# Nanobody mutations at a loop-rich site on PemK

A loop phenylalanine, its aromatic ring offered to the binder, marks this site on the growth inhibitor PemK from Flavobacteriaceae. Around it lie a proline, an isoleucine and a mixture of acidic, basic and neutral polar side chains. All structures and binding effects described here are computed, and none has been measured.

Target sequence: MAFQRGDIVMVYFDLPYSETNDSHPAIIISNEDVYEEDGLYICVMMTSSTNNDKYSFIVTDDMLVKKNNKPFSQVRCHLISNIEHDAIKSGCVNSMKSTSVDRLVARISTVVLS

Starting nanobody (VHH): QWQLVESGGGLVQAGGSLRLSCTASGFTSGPEETAWYRQTAGNEREWVAFINSDGDTNYAKSVKGRFTISRDNAKNTVYLQMNSLKPEDTAVYYCATARIDEDDGNAKIYWGQGTPVTVSS

Folding the sequences together gives this model.
């Protein structure tokens, strides 16, 4: 079953030092056509770091489909990747509400792609 | 305009209790998420407790069962009740809140200046 825009997943990135079980949280921002046409997802890396800069998009519980009651996390707007379905560890761990994904995409457009 | 002011820190003997307060002095209403962190010299800030906009709470393992976070929306204040204090709880305690920034409409994290807590043996 394909993942959808807004899904938060753990991704095995092909890193130079993949010595351990190196999965990282990421949010899918691509639409379903990208997966249907090319078998890929466009995602943006997430982190639990509290350091803020212009590339930070702060994620609150109100933005999530399931409240997870954890300290603030952020999307790193400039850390954009494409990944295949089999790079995703297992099922989706949460999802961001579509209106919040719209704001994230607008933020990426403003601070990264302008 | 936006300020978070922590208060209630001080010196207390092991086994004692303190109640920390985090008061927001901004007048923007709406749900907010608030966390307490603590920091010792030479270390990164450590998460302690969290309360979401619905009032649901969560705690770090090291404090669960001893600390309680709560919120009084009428006073724009979040509390951290710290019971059964131990010397390892000695730290500067910071509150942080995620609030919508009026300038760009995005959530941002605001930090207080911190309140020191010392637990003597």
């Amino acid at each position: 079953m394909a993942f959808q825009r807004g899904d938060i997943v753990m991704v095995y990135f092909d890193l130079p030092y993949s010595e351990t079980n190196d999965s990282h949280p990421a949010i899918i921002i691509s639409n379903e056509d990208v997966y249907e046409e090319d078998g890929l997802y466009i995602c943006v890396m997430m982190t639990s770091s509290t350091n803020n800069d212009k590339y930070s998009f702060i994620v609150t519980d109100d933005m999530l489909v399931k409240k997870n009651n954890k300290p603030f996390s952020q999307v790193r707007c400039h850390l954009i990747s494409n990944i295949e379905h089999d790079a995703i560890k297992s099922g989706c761990v949460n999802s961001m509400k579509s209106t919040s994904v719209d704001r994230l995409v607008a933020r990426i457009s403003t601070v990264v792609l302008s | 305009q936006w300020q978070l002011v922590e208060s209630g820190g001080g010196l207390v003997q092991a086994g004692g209790s303190l109640r920390l307060s985090c008061t927001a002095s901004g007048f923007t209403s709406g749900p907010e998420e608030t966390a307490w962190y603590r920091q010792t010299a030479g270390n990164e800030r450590e998460w302690v407790a969290f309360i979401n906009s619905d009032g649901d709470t969560n705690y770090a393992k090291s404090v669960k069962g001893r600390f309680t976070i709560s919120r009084d929306n009428a006073k724009n204040t979040v509390y951290l009740q710290m019971n059964s204090l131990k010397p390892e709880d000695t730290a500067v305690y910071y509150c942080a809140t995620a609030r919508i920034d009026e300038d760009d409409g995005n959530a941002k994290i605001y930090w207080g200046q911190g309140t020191p807590v010392t637990v003597s043996s």

Residues are numbered sequentially along each chain, not by an antibody scheme. At the start, binder Glu33, Ala35, Phe50, Ala98 and Ile109 surround target Phe72, while CDR1 and CDR2 form hydrogen bonds with target Asp61, Asp62 and Asn69. Each round mutates the running best, initially the starting design, and is compared with it.

## Round 1: P31T and A35I

With P31T and A35I, predicted affinity falls, and both are discarded. In CDR1, Thr31 loses the proline's faint contact with target Asp62, while Ile35 reaches target Pro71 as well as Phe72. The branched side chain may crowd this loop, although either mutation could be responsible.

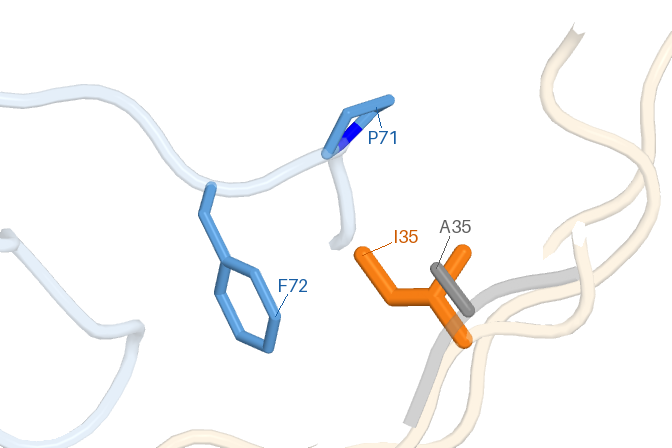
A35I beside target Pro71 and Phe72, with the old side chain gray, the new one orange and target residues blue. Throughout, dashed lines are the polar contacts of just the one model drawn; the description keeps to bonds found in a majority of the models.

## Round 2: D54N

D54N is predicted to be neutral and is not kept. The CDR2 amide rests against target Lys67, which the aspartate only grazed. Binder Tyr37 and Ala96 gain contact with target Phe72, but hydrogen bonds from binder Asn52 to target Asn69 and binder Ser53 to target Asp62 disappear, so gains and losses may cancel.

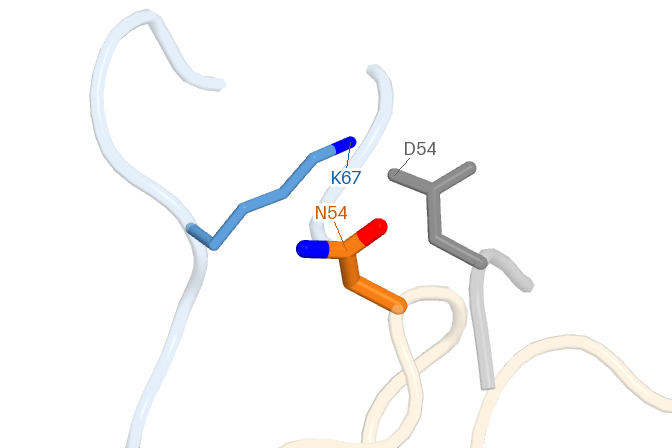
D54N with target Lys67.

## Round 3: T97V

T97V leaves predicted affinity about the same, so threonine stays. Both side chains at this CDR3 position only brush target Phe72, which suggests that exchanging a hydroxyl for a methyl matters little to the interface.

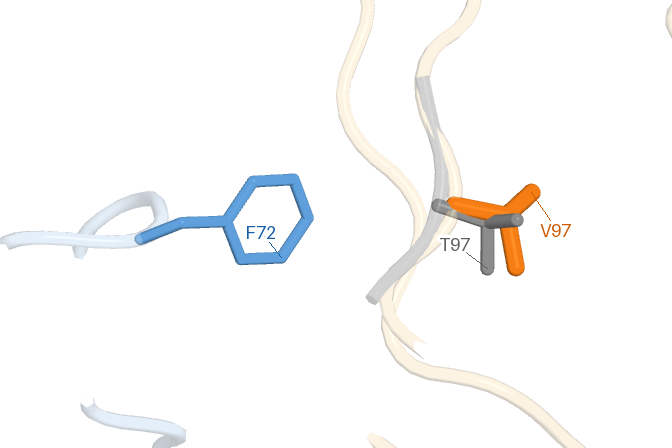
T97V near target Phe72.

## Round 4: G30E

G30E gives a comparable predicted binder and is set aside. Neither residue at this CDR1 position holds a contact with the target. Nearby, binder Glu32 replaces Glu33 as the acid close to target Asp62, plausibly trading one repulsion for another.

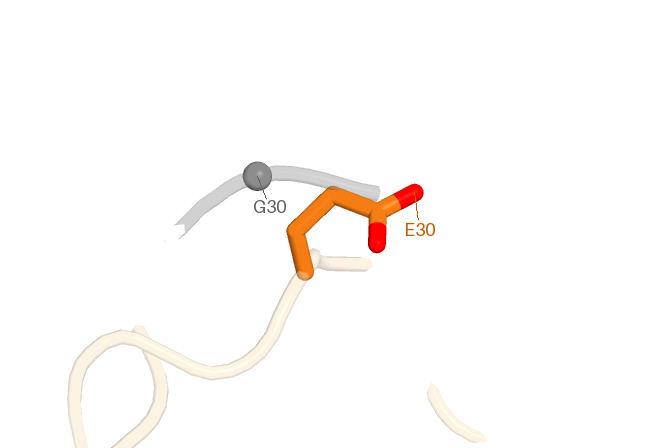
G30E, with no target residue near enough to be drawn.

## Round 5: A96F and T97A

A96F with T97A makes the design far less likely to bind, by the model, and the pair is dropped. Both original CDR3 residues lie at the fringe of target Phe72, but the mutant cannot be placed reliably on the target. A phenyl ring may be too large at position 96, though a contribution from T97A cannot be excluded.

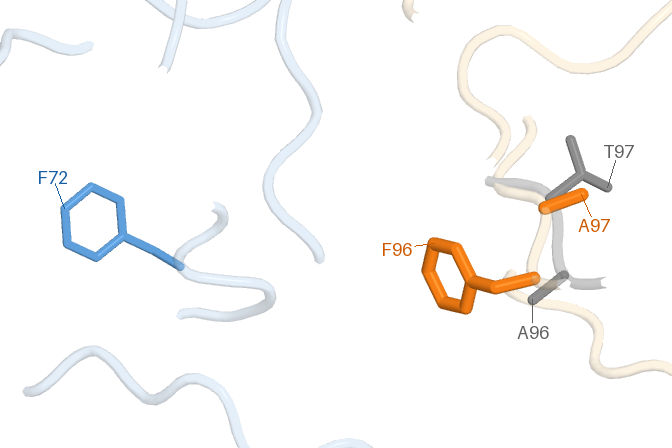
A96F and T97A with target Phe72.

## Round 6: D56T and D104T

Predicted affinity holds steady with D56T and D104T, and neither is retained. Binder Asp56 in CDR2 skims target Asn69, and Asp104 in CDR3 skims target Arg107, whereas the threonines make no lasting contact. Both acids appear dispensable in this design.

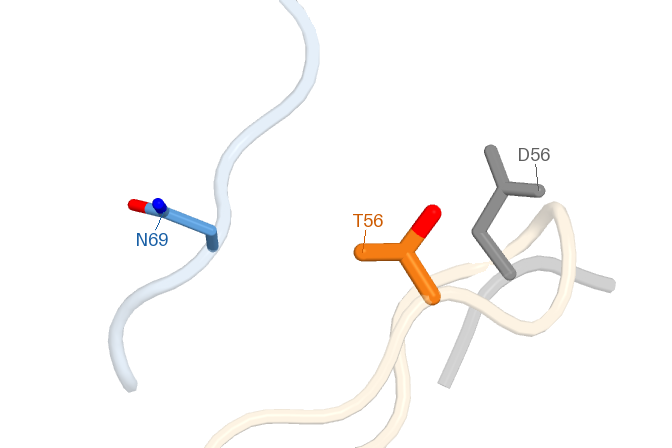
D56T near target Asn69.

## Round 7: G105D and I109V

The CDR3 pair G105D and I109V is predicted to be neutral, leaving the running best unchanged. Unlike glycine, Asp105 forms a backbone hydrogen bond with target Arg103, and Val109 preserves the contacts with target Ile58 and Phe72. The new bond may be offset at target Asp62, which loses its hydrogen bond to binder Ser53 and now lies near binder Glu32.

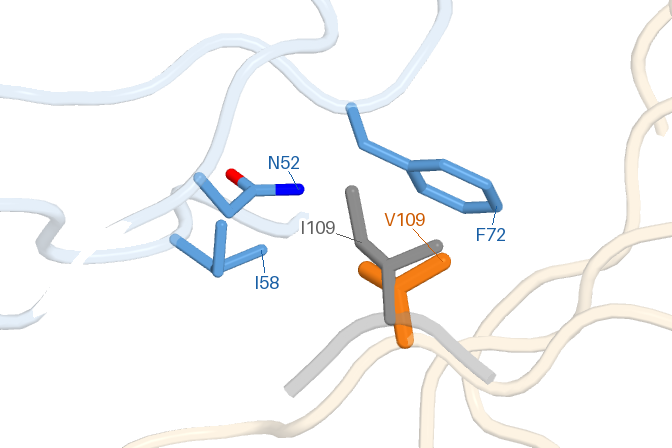
I109V among target Asn52, Ile58 and Phe72.

## Round 8: N106Q

N106Q makes no appreciable difference to predicted affinity and is not adopted. The longer CDR3 amide lies against target Phe57 and Arg107, which asparagine scarcely reaches. Closer contact alone does not guarantee a predicted gain.

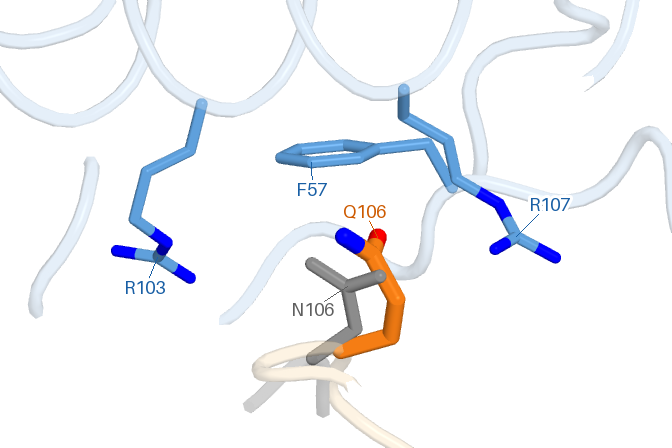
N106Q with target Phe57, Arg103 and Arg107.

## Round 9: E33D and N52D

With E33D and N52D, predicted affinity rises, and this design becomes the running best. In CDR1, the shorter Asp33 still touches target Thr60 and Phe72 and hydrogen bonds to the backbone of target Asp61. It gives up the bond to the backbone of target Asp62, but also escapes that residue's negative charge.

In CDR2, Asp52 exchanges the asparagine's hydrogen bonds to target Asp61 and Asn69 for a salt bridge with target Lys67, which binder Asp56 now also engages. Binder Ile109 gains a backbone hydrogen bond with target Asn52. Better charge pairing plausibly outweighs the new repulsion between binder Asp52 and target Asp61, but neither mutation can be credited alone.

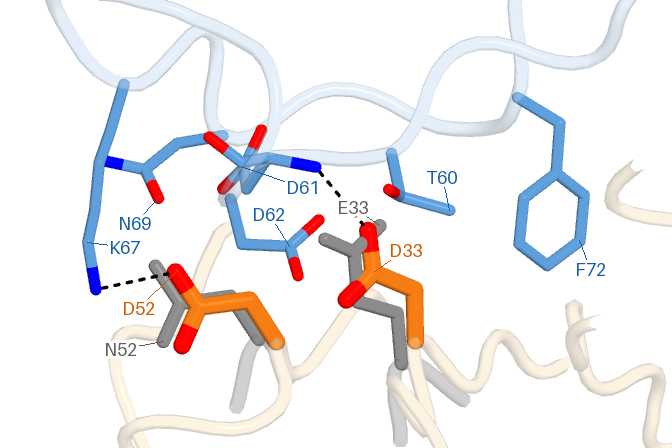
E33D and N52D with target Thr60, Asp61, Asp62, Lys67, Asn69 and Phe72.

## Round 10: D56E

D56E is about as likely to bind as the new running best, by the model, and is not kept. The longer acid still touches target Lys67 but swaps the salt bridge for a hydrogen bond to target Asn69, apparently an even exchange.

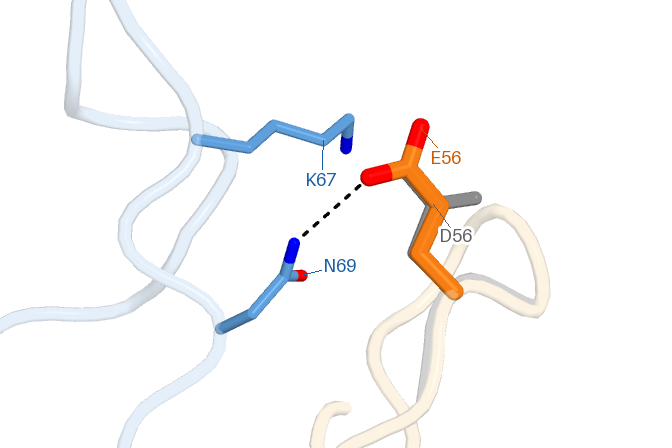
D56E with target Lys67 and Asn69.

## Round 11: D54E

D54E is predicted to be neutral, so aspartate remains. Glutamate sits less snugly against target Lys67 yet maintains the salt bridge, which may explain why either length is tolerated.

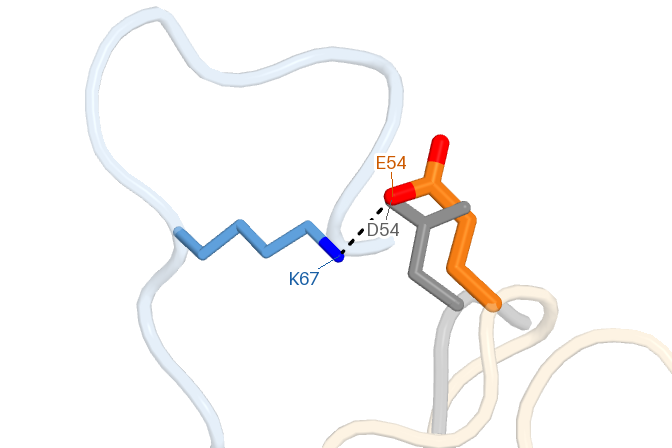
D54E beside target Lys67.

## Round 12: A107V

A107V yields a better predicted binder and is carried forward. Both CDR3 residues contact target Ile58, and valine's additional methyl groups probably cover more of this hydrophobic strand residue. That is an inference, since no new contact partner appears and a salt bridge between binder Asp104 and target Arg107 is lost.

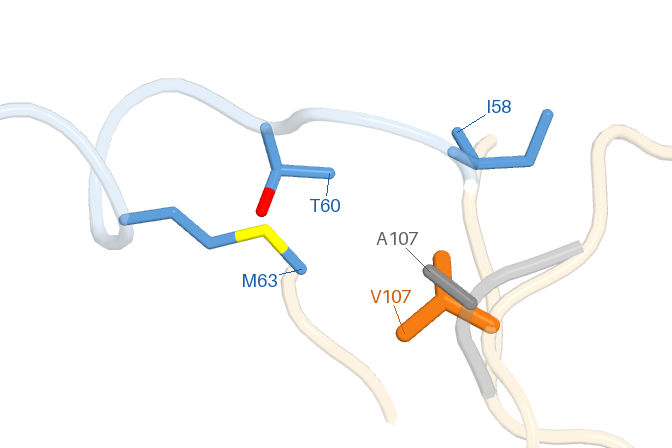
A107V with target Ile58, Thr60 and Met63.

## Round 13: D33G

With D33G, predicted affinity falls sharply, and Asp33 is retained. Glycine loses the contact with target Thr60 and the hydrogen bond to the target Asp61 backbone, and it hardly reaches target Phe72. Binder Phe50 and Asp52 also cease to rest on target Asp61. The aspartate seems to anchor this region, a role worth more than relief from a neighboring like charge, and glycine may additionally loosen CDR1.

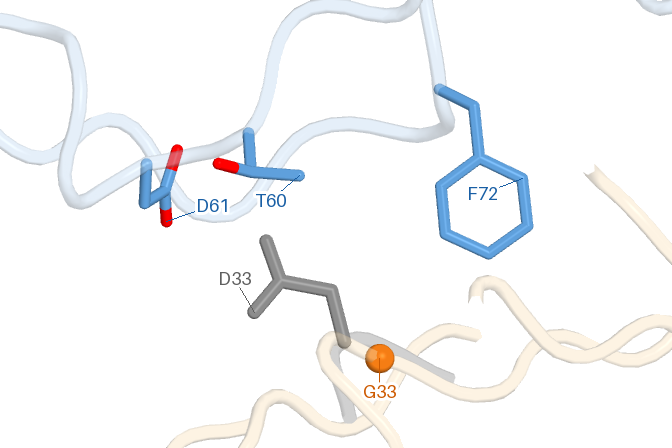
D33G with target Thr60, Asp61 and Phe72.

## Round 14: I109V

I109V on its own leaves predicted affinity essentially unchanged and is not adopted. Valine keeps target Ile58 and Phe72 as partners but loses contact with target Thr50 and the backbone hydrogen bond to target Asn52. As in round 7, the hydrophobic contacts appear sufficient.

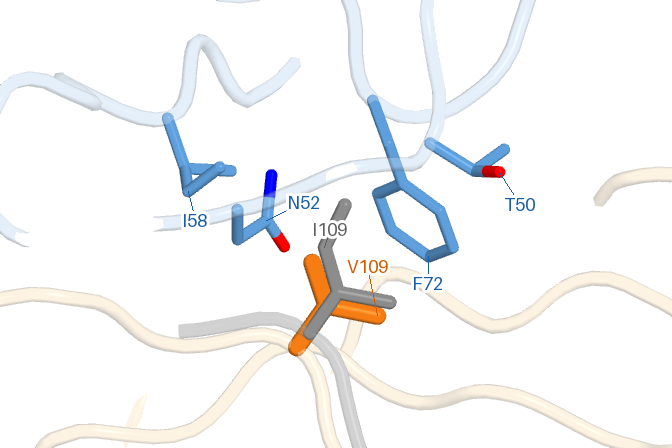
I109V with target Thr50, Asn52, Ile58 and Phe72.

## Round 15: A96T

A96T is predicted to be deleterious and is rejected. Threonine sits directly against target Phe72, which alanine only grazes. It may crowd the ring or bury an unpaired hydroxyl, and crowding would also fit the result with phenylalanine in round 5.

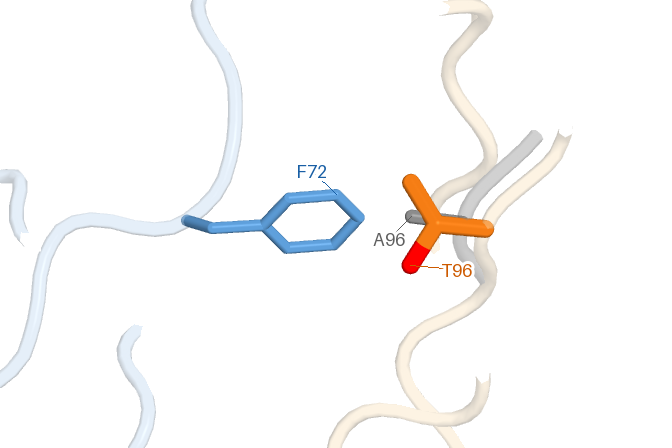
A96T beside target Phe72.

## Round 16: I100E and D104E

Together, I100E and D104E give a similar predicted binder, and the running best stands. Neither original CDR3 residue engages the target consistently, whereas Glu100 forms a salt bridge with target Arg103 and Glu104 with target Arg107. These contacts do not explain the flat result, though surface ion pairs often barely repay the cost of displacing water.

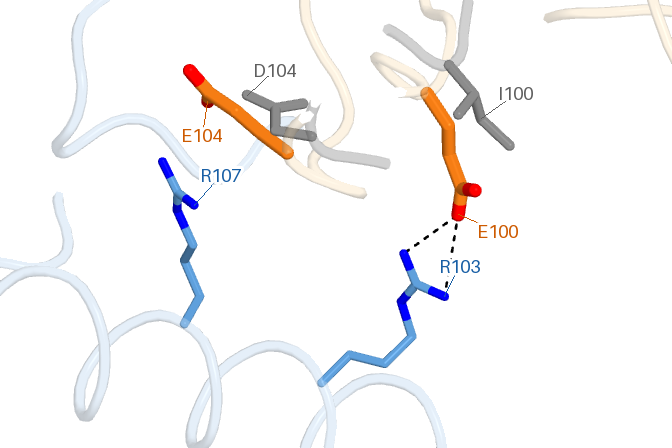
I100E and D104E with target Arg103 and Arg107.

## The design with E33D, N52D and A107V

The overall best carries E33D, N52D and A107V. It is a far better predicted binder than the starting nanobody, and its interface is modelled with confidence.

Final sequence: QWQLVESGGGLVQAGGSLRLSCTASGFTSGPEDTAWYRQTAGNEREWVAFIDSDGDTNYAKSVKGRFTISRDNAKNTVYLQMNSLKPEDTAVYYCATARIDEDDGNVKIYWGQGTPVTVSS

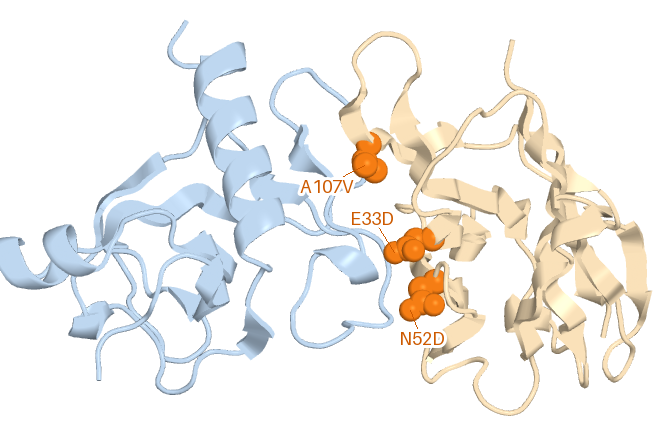
The whole final complex, with the target pale blue, the binder pale orange and the side chains changed by E33D, N52D and A107V as orange spheres.

## What this target wants from a binder

The predictions favor a close nonpolar fit around target Phe72, with small binder residues at Ala35, Ala96 and Ala98. Target Ile58 is best served by branched aliphatic side chains, with valine at binder position 107 and isoleucine or valine at 109. Binder Tyr37 and Trp47 cover target Pro71, binder Trp111 meets target Thr50, and binder Phe50 and Asn58 meet target Asn69, although none of these positions is varied.

On the polar side, the favored design has binder Asp33 bonded to the target Asp61 backbone and acids at binder positions 52, 54 and 56 around target Lys67. Glutamate is tolerated at either 54 or 56.

The predictions argue against glycine at binder position 33 and added bulk at 96, and less certainly against bulk at 35. Extra polar contacts with target Arg103 and Arg107 bring no evident gain in predicted affinity.